Mutating a nanobody against V-type ATP synthase subunit F

The target, V-type ATP synthase subunit F from Thermoprotei: MMVGLSLDEKFRILELVGVECHVVKSEDEALAAFKNLLGRTEVLVVDEDLYEKLSQAMRREIEDARKPPLIVVIPSFRGPRRVILKELRKAISKAVGVELVVFKDLL

The starting nanobody: QVQLVETGGGLVQPGGSLRLSCTASGFPIRFLVMTWYRQAPGKQRELVAVIMPFDGRTNYTDSVRGRFTISRDNTKNMVYLQMNSLKPEDTAVYYCNVDPGNSWGQGTQVTVSS

Here is the predicted structure of the unmutated complex.
């Protein structure tokens, strides 16, 4: 299962390609969610805005993590296209060895 | 897990240039923040350069700004660090990494000495 984290409700469009999205209201909540997600997923999808706000804190948390997730960064919602989402789904499925959940109508 | 292999290090005189390469496998770097770090003997590993996915924005630590250029080739799944005007203080092992991440490889040694 792919997991995603964002401050932006529009990020939930990724649920259409099988991402379990966690959308929170503040940077403090996002960091807390990030800490809880360490060790629960092999891949964590974030948008560019969240990465830019939290990258230093994420580096701190990952420094000593035993099996940190791969942090995949996508454009902030203003920009994502169906082609990017299709490529992302394929890349993540190959990397984690599981087929993504149903990918309907987005393509 | 992404596998990263650094190459291109070597011995160079001050003022010289080197180009480091990082071959990535296991995931498309198109979706990844790619970085170069370096670690000099007896010092902590420090961030040198960052390249963002998609729009390709870059950033550099102050000591290398204007001399080093990070770039990527998404088709070949490779990241590069062009290092110009090298100084003895650039002597270090250079590592490519996905940011944030802690899967450090062996790196490639750069030695700048007269």
């Amino acid at each position: 299962m792919m997991v995603g984290l964002s401050l932006d409700e529009k990020f939930r469009i990724l649920e259409l390609v099988g991402v379990e999205c966690h959308v929170v209201k503040s940077e403090d909540e996002a960091l807390a969610a990030f800490k809880n997600l360490l060790g629960r997923t092999e891949v964590l999808v974030v948008d560019e805005d969240l990465y830019e706000k939290l990258s230093q804190a994420m580096r701190r948390e990952i420094e000593d993590a035993r099996k940190p997730p791969l942090i995949v960064v996508i454009p902030s919602f203003r920009g994502p296209r169906r082609v990017i989402l299709k490529e992302l789904r394929k890349a993540i499925s190959k990397a984690v060895g599981v087929e993504l959940v149903v990918f309907k109508d987005l393509l | 897990q992404v596998q990263l292999v650094e190459t291109g290090g070597g011995l160079v005189q001050p003022g010289g240039s080197l180009r480091l390469s990082c071959t990535a496998s296991g995931f498309p770097i198109r979706f990844l923040v790619m970085t170069w770090y370096r670690q000099a003997p007896g010092k902590q590993r420090e961030l040198v350069a960052v390249i963002m996915p998609f729009d390709g924005r870059t950033n550099y630590t102050d000591s290398v700004r204007g001399r080093f250029t990070i770039s990527r080739d998404n088709t070949k799944n490779m990241v590069y660090l062009q290092m110009n005007s090298l100084k003895p203080e650039d002597t270090a092992v250079y590592y490519c990494n996905v940011d944030p991440g802690n899967s450090w490889g062996q790196g490639t040694q750069v030695t700048v000495s007269s």

The site centers on the target's hydrophobic strand from Leu70 to Ile74. Helices flank it, presenting Glu48, Tyr51, Glu52, Arg59 and Ile62 in one region and Glu87, Leu88 and Ala91 in another. Numbering is sequential along each chain, not an antibody scheme. All structures and binding changes here are computed, not measured.

Trial 1. N102H changes the nanobody's CDR3, where Asn102 hydrogen-bonds to the target backbone at Ile62 and Ala65 and touches Ile62 and Pro68. The variant scores below the starting design. Histidine bonds to the Pro68 backbone and meets Leu70, apparently too little to repay the lost contacts.

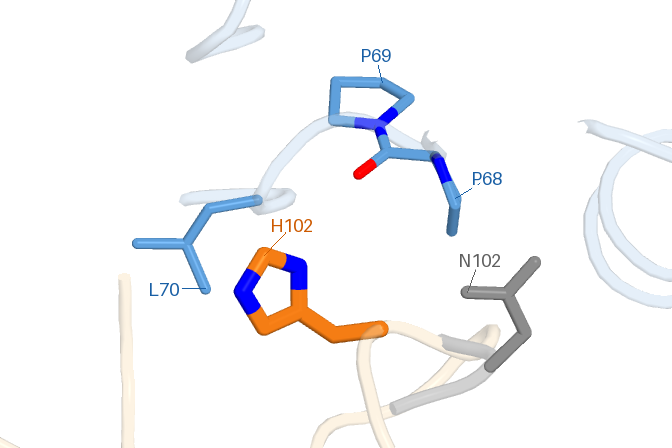
N102H beside target Pro68, Pro69 and Leu70, with the old side chain gray, the new one orange and target residues blue. Dashes in these pictures mark polar contacts in a single prediction; only those that persist from model to model count as bonds in the text.

Trial 2. R57N removes a CDR2 salt bridge to the target's Glu52, while P100L replaces a CDR3 proline nestled among target Tyr51, Met58, Arg59, Ile62 and Ile71. Predicted affinity decreases. Leucine keeps all five neighbors, but Asn57 hardly reaches Glu52. Losing either the charge pair or proline's rigidity could be responsible.

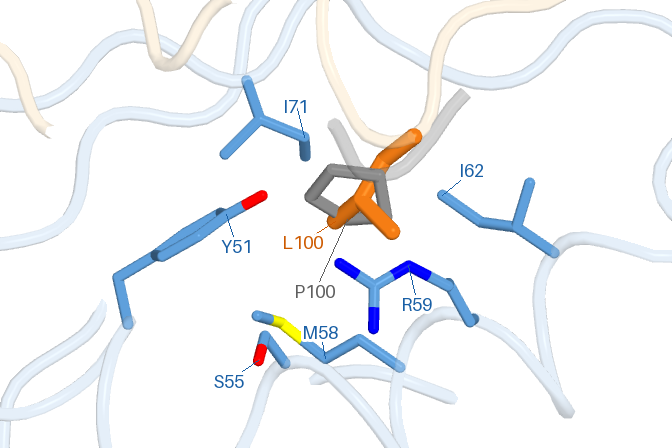
P100L among target Tyr51, Met58, Arg59, Ile62 and Ile71.

Trial 3. D55G removes a CDR2 negative charge near the target's like-charged Glu48. D99N neutralizes a CDR3 aspartate that hydrogen-bonds to target Tyr51 and pairs with Arg59. Together they score below the best design so far. Gly55 has no stable partner, and Asn99 bonds to the target's Pro69 backbone instead. Any relief from repulsion seems outweighed by the disruption to CDR3.

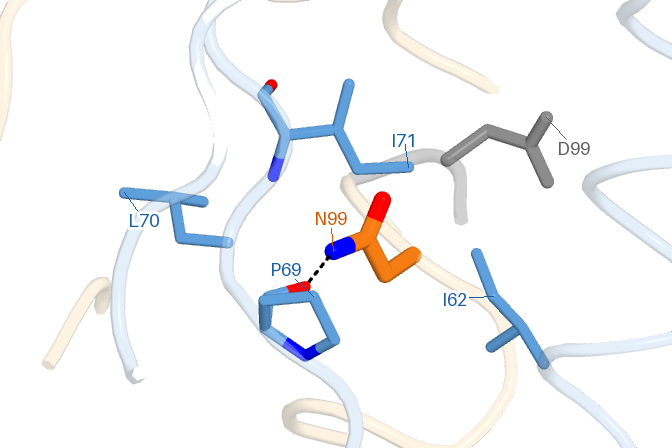
D99N near target Ile62, Pro69, Leu70 and Ile71.

Trial 4. V33N makes a CDR1 residue polar where it touches target Tyr51 and Val73, and P100F puts an aromatic ring in the proline's pocket around Ile62 and Ile71. Predicted affinity drops sharply, and the nanobody cannot be placed reliably. An amide against a greasy surface and an overfilled pocket are both plausible causes.

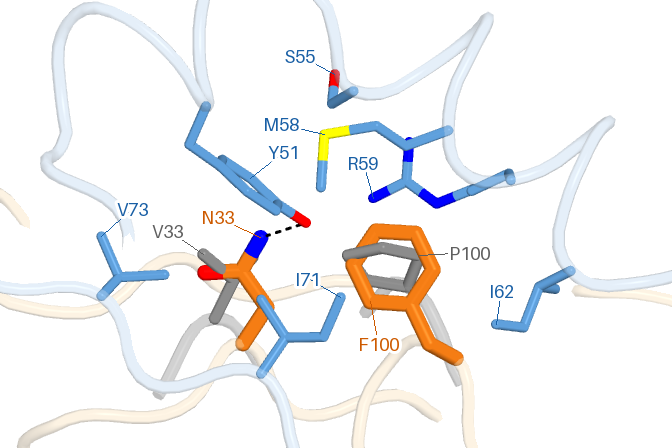
P100F and V33N with target Tyr51, Arg59, Ile62, Ile71 and Val73.

Trial 5. M52K adds a positive charge in CDR2, where methionine rests against target Glu48 and Tyr51. Predicted affinity is essentially unchanged, and the mutation is not kept. Lysine forms a salt bridge with Glu52, which may just offset the packing it gives up.

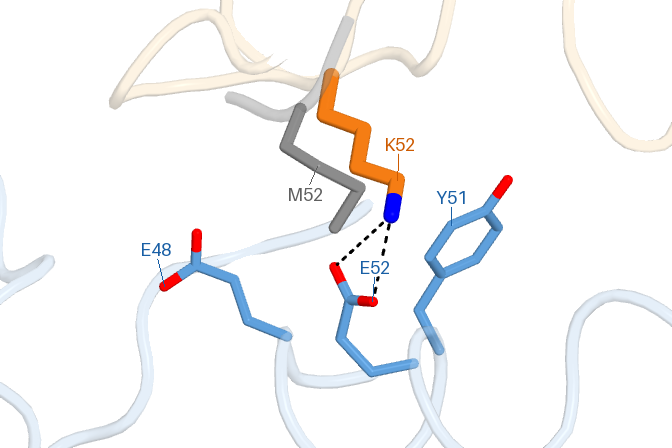
M52K beside target Glu48, Tyr51 and Glu52.

Trial 6. L32I reshapes a CDR1 side chain lying on target Leu70 and Val72, and D99N again removes the charge facing Arg59. The pair scores about level with the best design so far and is set aside. Isoleucine keeps both hydrophobic contacts, while Asn99 hydrogen-bonds to Tyr51 and Arg59, perhaps standing in for the salt bridge.

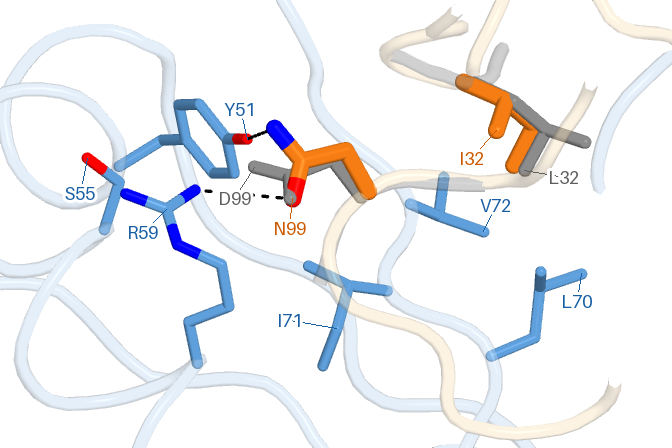
D99N and L32I with target Tyr51, Arg59, Leu70 and Val72.

Trial 7. D99N now comes alone, isolating the aspartate that holds target Tyr51 and Arg59. Predicted affinity decreases. Asn99 bonds to Tyr51 but not Arg59, and the nanobody's Leu32 and Val98 lose contacts with the strand. Engaging Arg59 therefore seems to matter. L32I may have compensated in trial 6, though its own contacts don't show how.

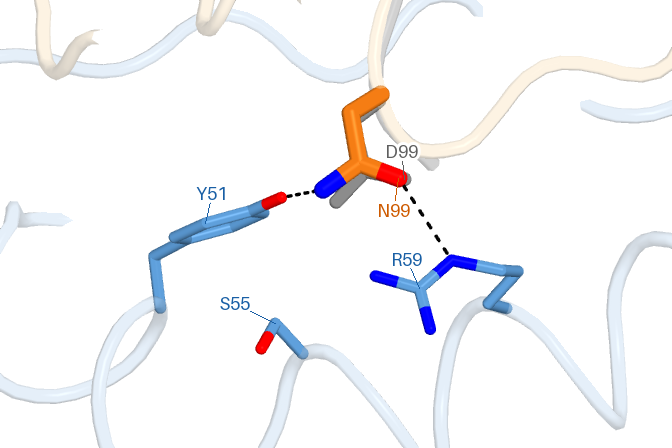
D99N near target Tyr51, Ser55 and Arg59.

Trial 8. D99T puts a short, branched alcohol in place of the same partner of Tyr51 and Arg59. It scores far below the best design so far, with no dependable binding geometry. Threonine probably lacks both the charge and the reach to link those two target residues.

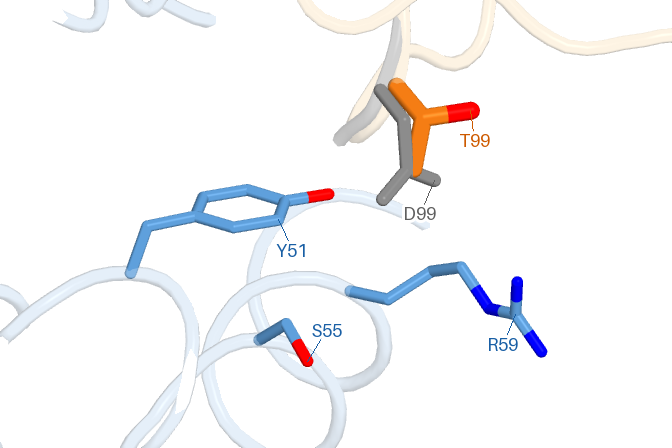
D99T near target Tyr51, Ser55 and Arg59.

Trial 9. R30I removes CDR1's salt bridge to target Glu87, and P100N makes the residue in the Ile62 and Ile71 pocket polar. The result is a decrease in predicted affinity. Ile30 finds no lasting contact. Asn100 bonds to the Arg59 backbone and keeps part of the pocket but loses Tyr51 and Met58. Either loss could explain the decline.

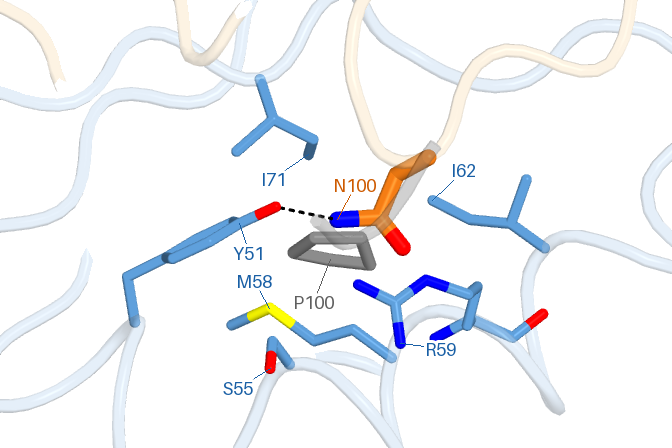
P100N among target Tyr51, Met58, Arg59, Ile62 and Ile71.

Trial 10. F27W enlarges a CDR1 ring that sits against target Leu70, Val72, Ala91, Ile92 and Ala95. Predicted affinity increases, making this the best design so far. Tryptophan keeps all five contacts and adds Met2 and Val43 on the target's strands. The larger ring likely fills hydrophobic space that phenylalanine leaves open.

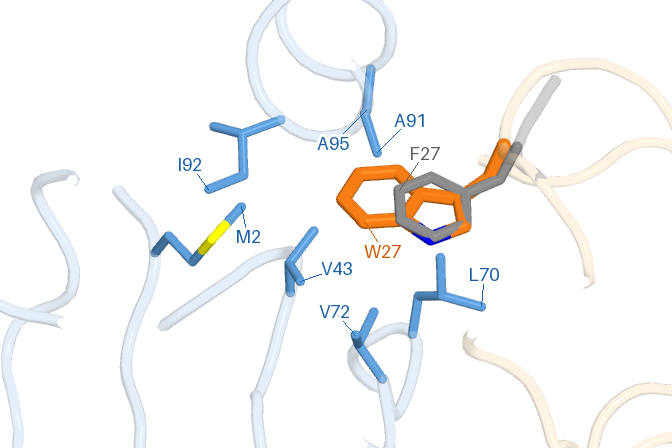
F27W among target Met2, Val43, Leu70, Val72, Ala91, Ile92 and Ala95.

Trial 11. With Trp27 carried forward, F54G strips a CDR2 ring from target Ile74, Pro75 and Arg81, while D99Y puts a bulky ring at the Tyr51 and Arg59 contact. This variant scores far below the best design so far, and its placement is uncertain. It sacrifices both a hydrophobic patch and a charge pair, so the blame cannot be divided.

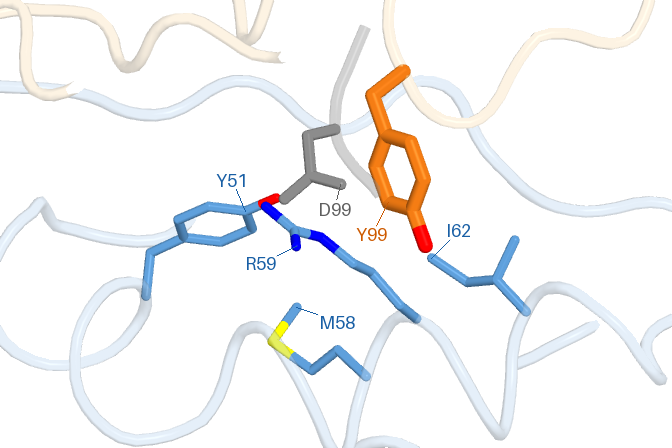
D99Y near target Tyr51, Met58, Arg59 and Ile62.

Trial 12. R57W replaces the arginine paired with target Glu52, and V98I lengthens a CDR3 side chain touching Leu70. Predicted affinity falls steeply, leaving no trustworthy model of the complex. Tryptophan cannot supply the salt bridge, although crowding from the isoleucine may also contribute.

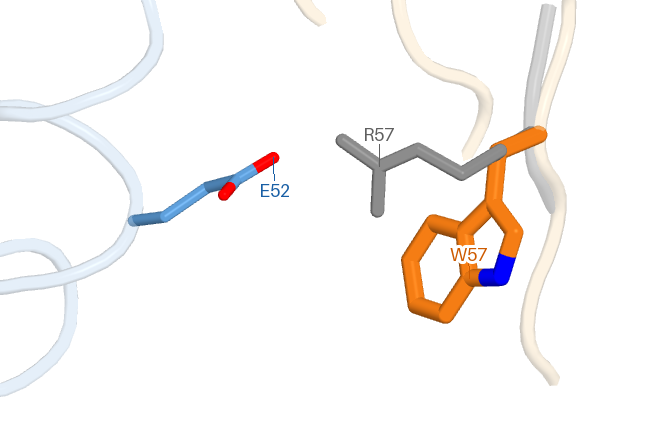
R57W near target Glu52.

Trial 13. F31Y adds a hydroxyl to a CDR1 ring touching target Val72, Glu87 and Leu88, at a position that also forms a backbone hydrogen bond with Val73. L32R puts a charge against Leu70 and Val72. The pair scores far below the best design so far and yields no convincing arrangement. Burying polar groups on this hydrophobic strand is probably costly, but neither mutation is tested alone.

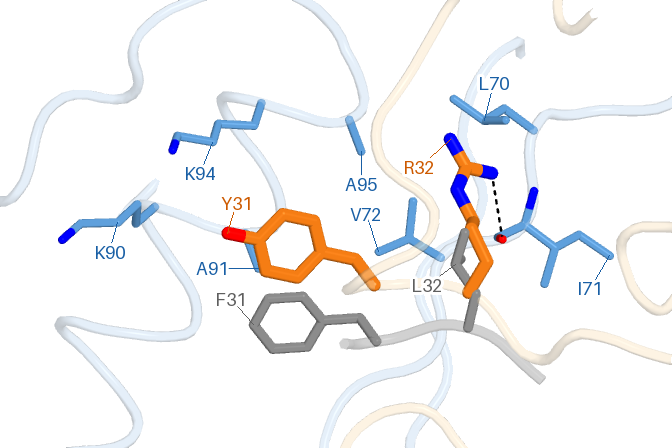
F31Y and L32R with target Leu70, Ile71, Val72 and Ala91.

Trial 14. P28S replaces a CDR1 proline touching target Ala91, and N102Y replaces the asparagine bonded to the Ile62 and Ala65 backbone. Predicted affinity increases, and both mutations are kept. Ser28 has no regular partner, while Tyr102 lies against target Pro69 and Leu70. The nanobody's Phe54 gains Glu48 and Ile84, and its Trp27 leaves Ala91 and Ile92. Tyrosine may cover the strand's edge better than histidine does, but the serine could also help by relaxing CDR1.

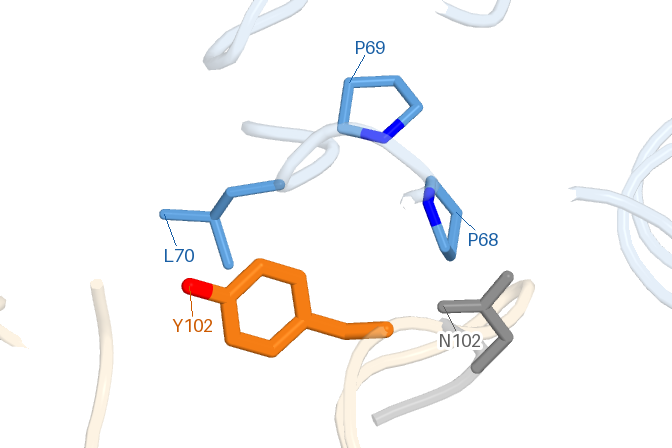
N102Y beside target Pro68, Pro69 and Leu70.

Trial 15. W27F shrinks the ring now touching target Met2, Val43, Leu70 and Val72, and D99N removes the charge facing Arg59. Predicted affinity decreases greatly. The nanobody shifts, Phe27 loses steady contact, Asn99 turns to the target's Pro69 backbone, and the Arg30 salt bridge to Glu87 disappears. Weakening two anchors at once likely lets the binder slide.

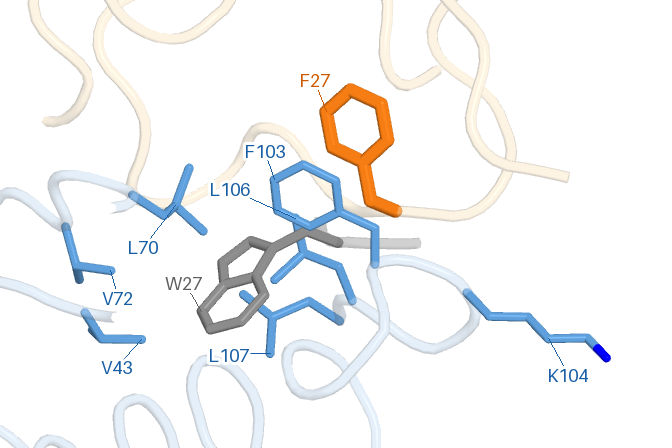
W27F with target Val43, Leu70, Val72, Phe103 and Leu106.

Trial 16. D55N neutralizes the CDR2 aspartate, which by now forms a salt bridge with target Arg81. It scores below the best design so far. Asn55 hydrogen-bonds to Glu48 and Glu52 instead, while the nanobody's Val2, Trp27 and Leu32 each lose a strand contact. The new bonds apparently do not make up for those losses and the missing charge pair.

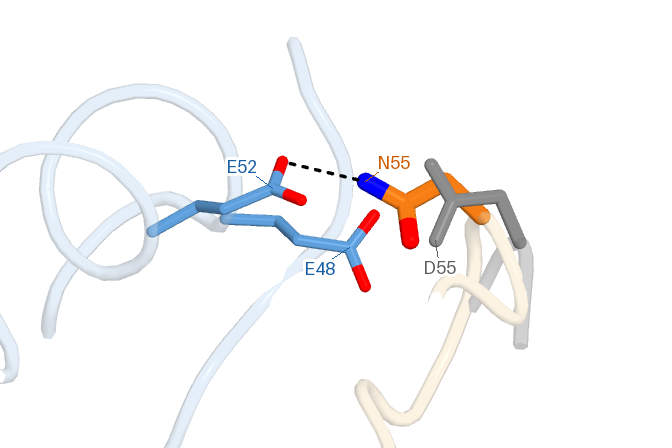
D55N near target Glu48 and Glu52.

The best design overall comes from trial 14. It carries F27W, P28S and N102Y and scores far above the start, with a confidently modelled interface.

Its sequence: QVQLVETGGGLVQPGGSLRLSCTASGWSIRFLVMTWYRQAPGKQRELVAVIMPFDGRTNYTDSVRGRFTISRDNTKNMVYLQMNSLKPEDTAVYYCNVDPGYSWGQGTQVTVSS

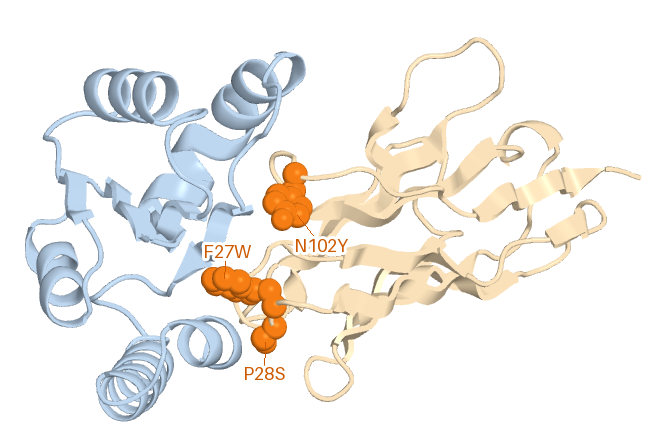
The final complex, with the target pale blue, the nanobody pale orange and side chains that differ from the start as orange spheres.

The predictions favor a binder that covers the target's Leu70 to Ile74 strand with hydrophobic side chains. Tryptophan at binder position 27, reaching Met2 and Val43, is the one gain traced to a single mutation. Phe31, Leu32, Phe54 and Val98 continue that cover, with Phe31 also pairing backbones with Val73. Tyr102 lines the edge, though it is supported only together with Ser28. Val33 rests on target Tyr51, and the compact Pro100 suits the pocket around Ile62 and Ile71.

Around this core, the models favor complementary charges: binder Asp99 with target Arg59, Asp55 with Arg81, Arg57 with Glu52 and Arg30 with Glu87. Only the two aspartates are tested singly. Position 52 tolerates methionine or lysine. The main things to avoid are neutralizing those aspartates and, judging from paired mutations, putting polar groups on the hydrophobic strand or a bulky ring at position 99 or 100.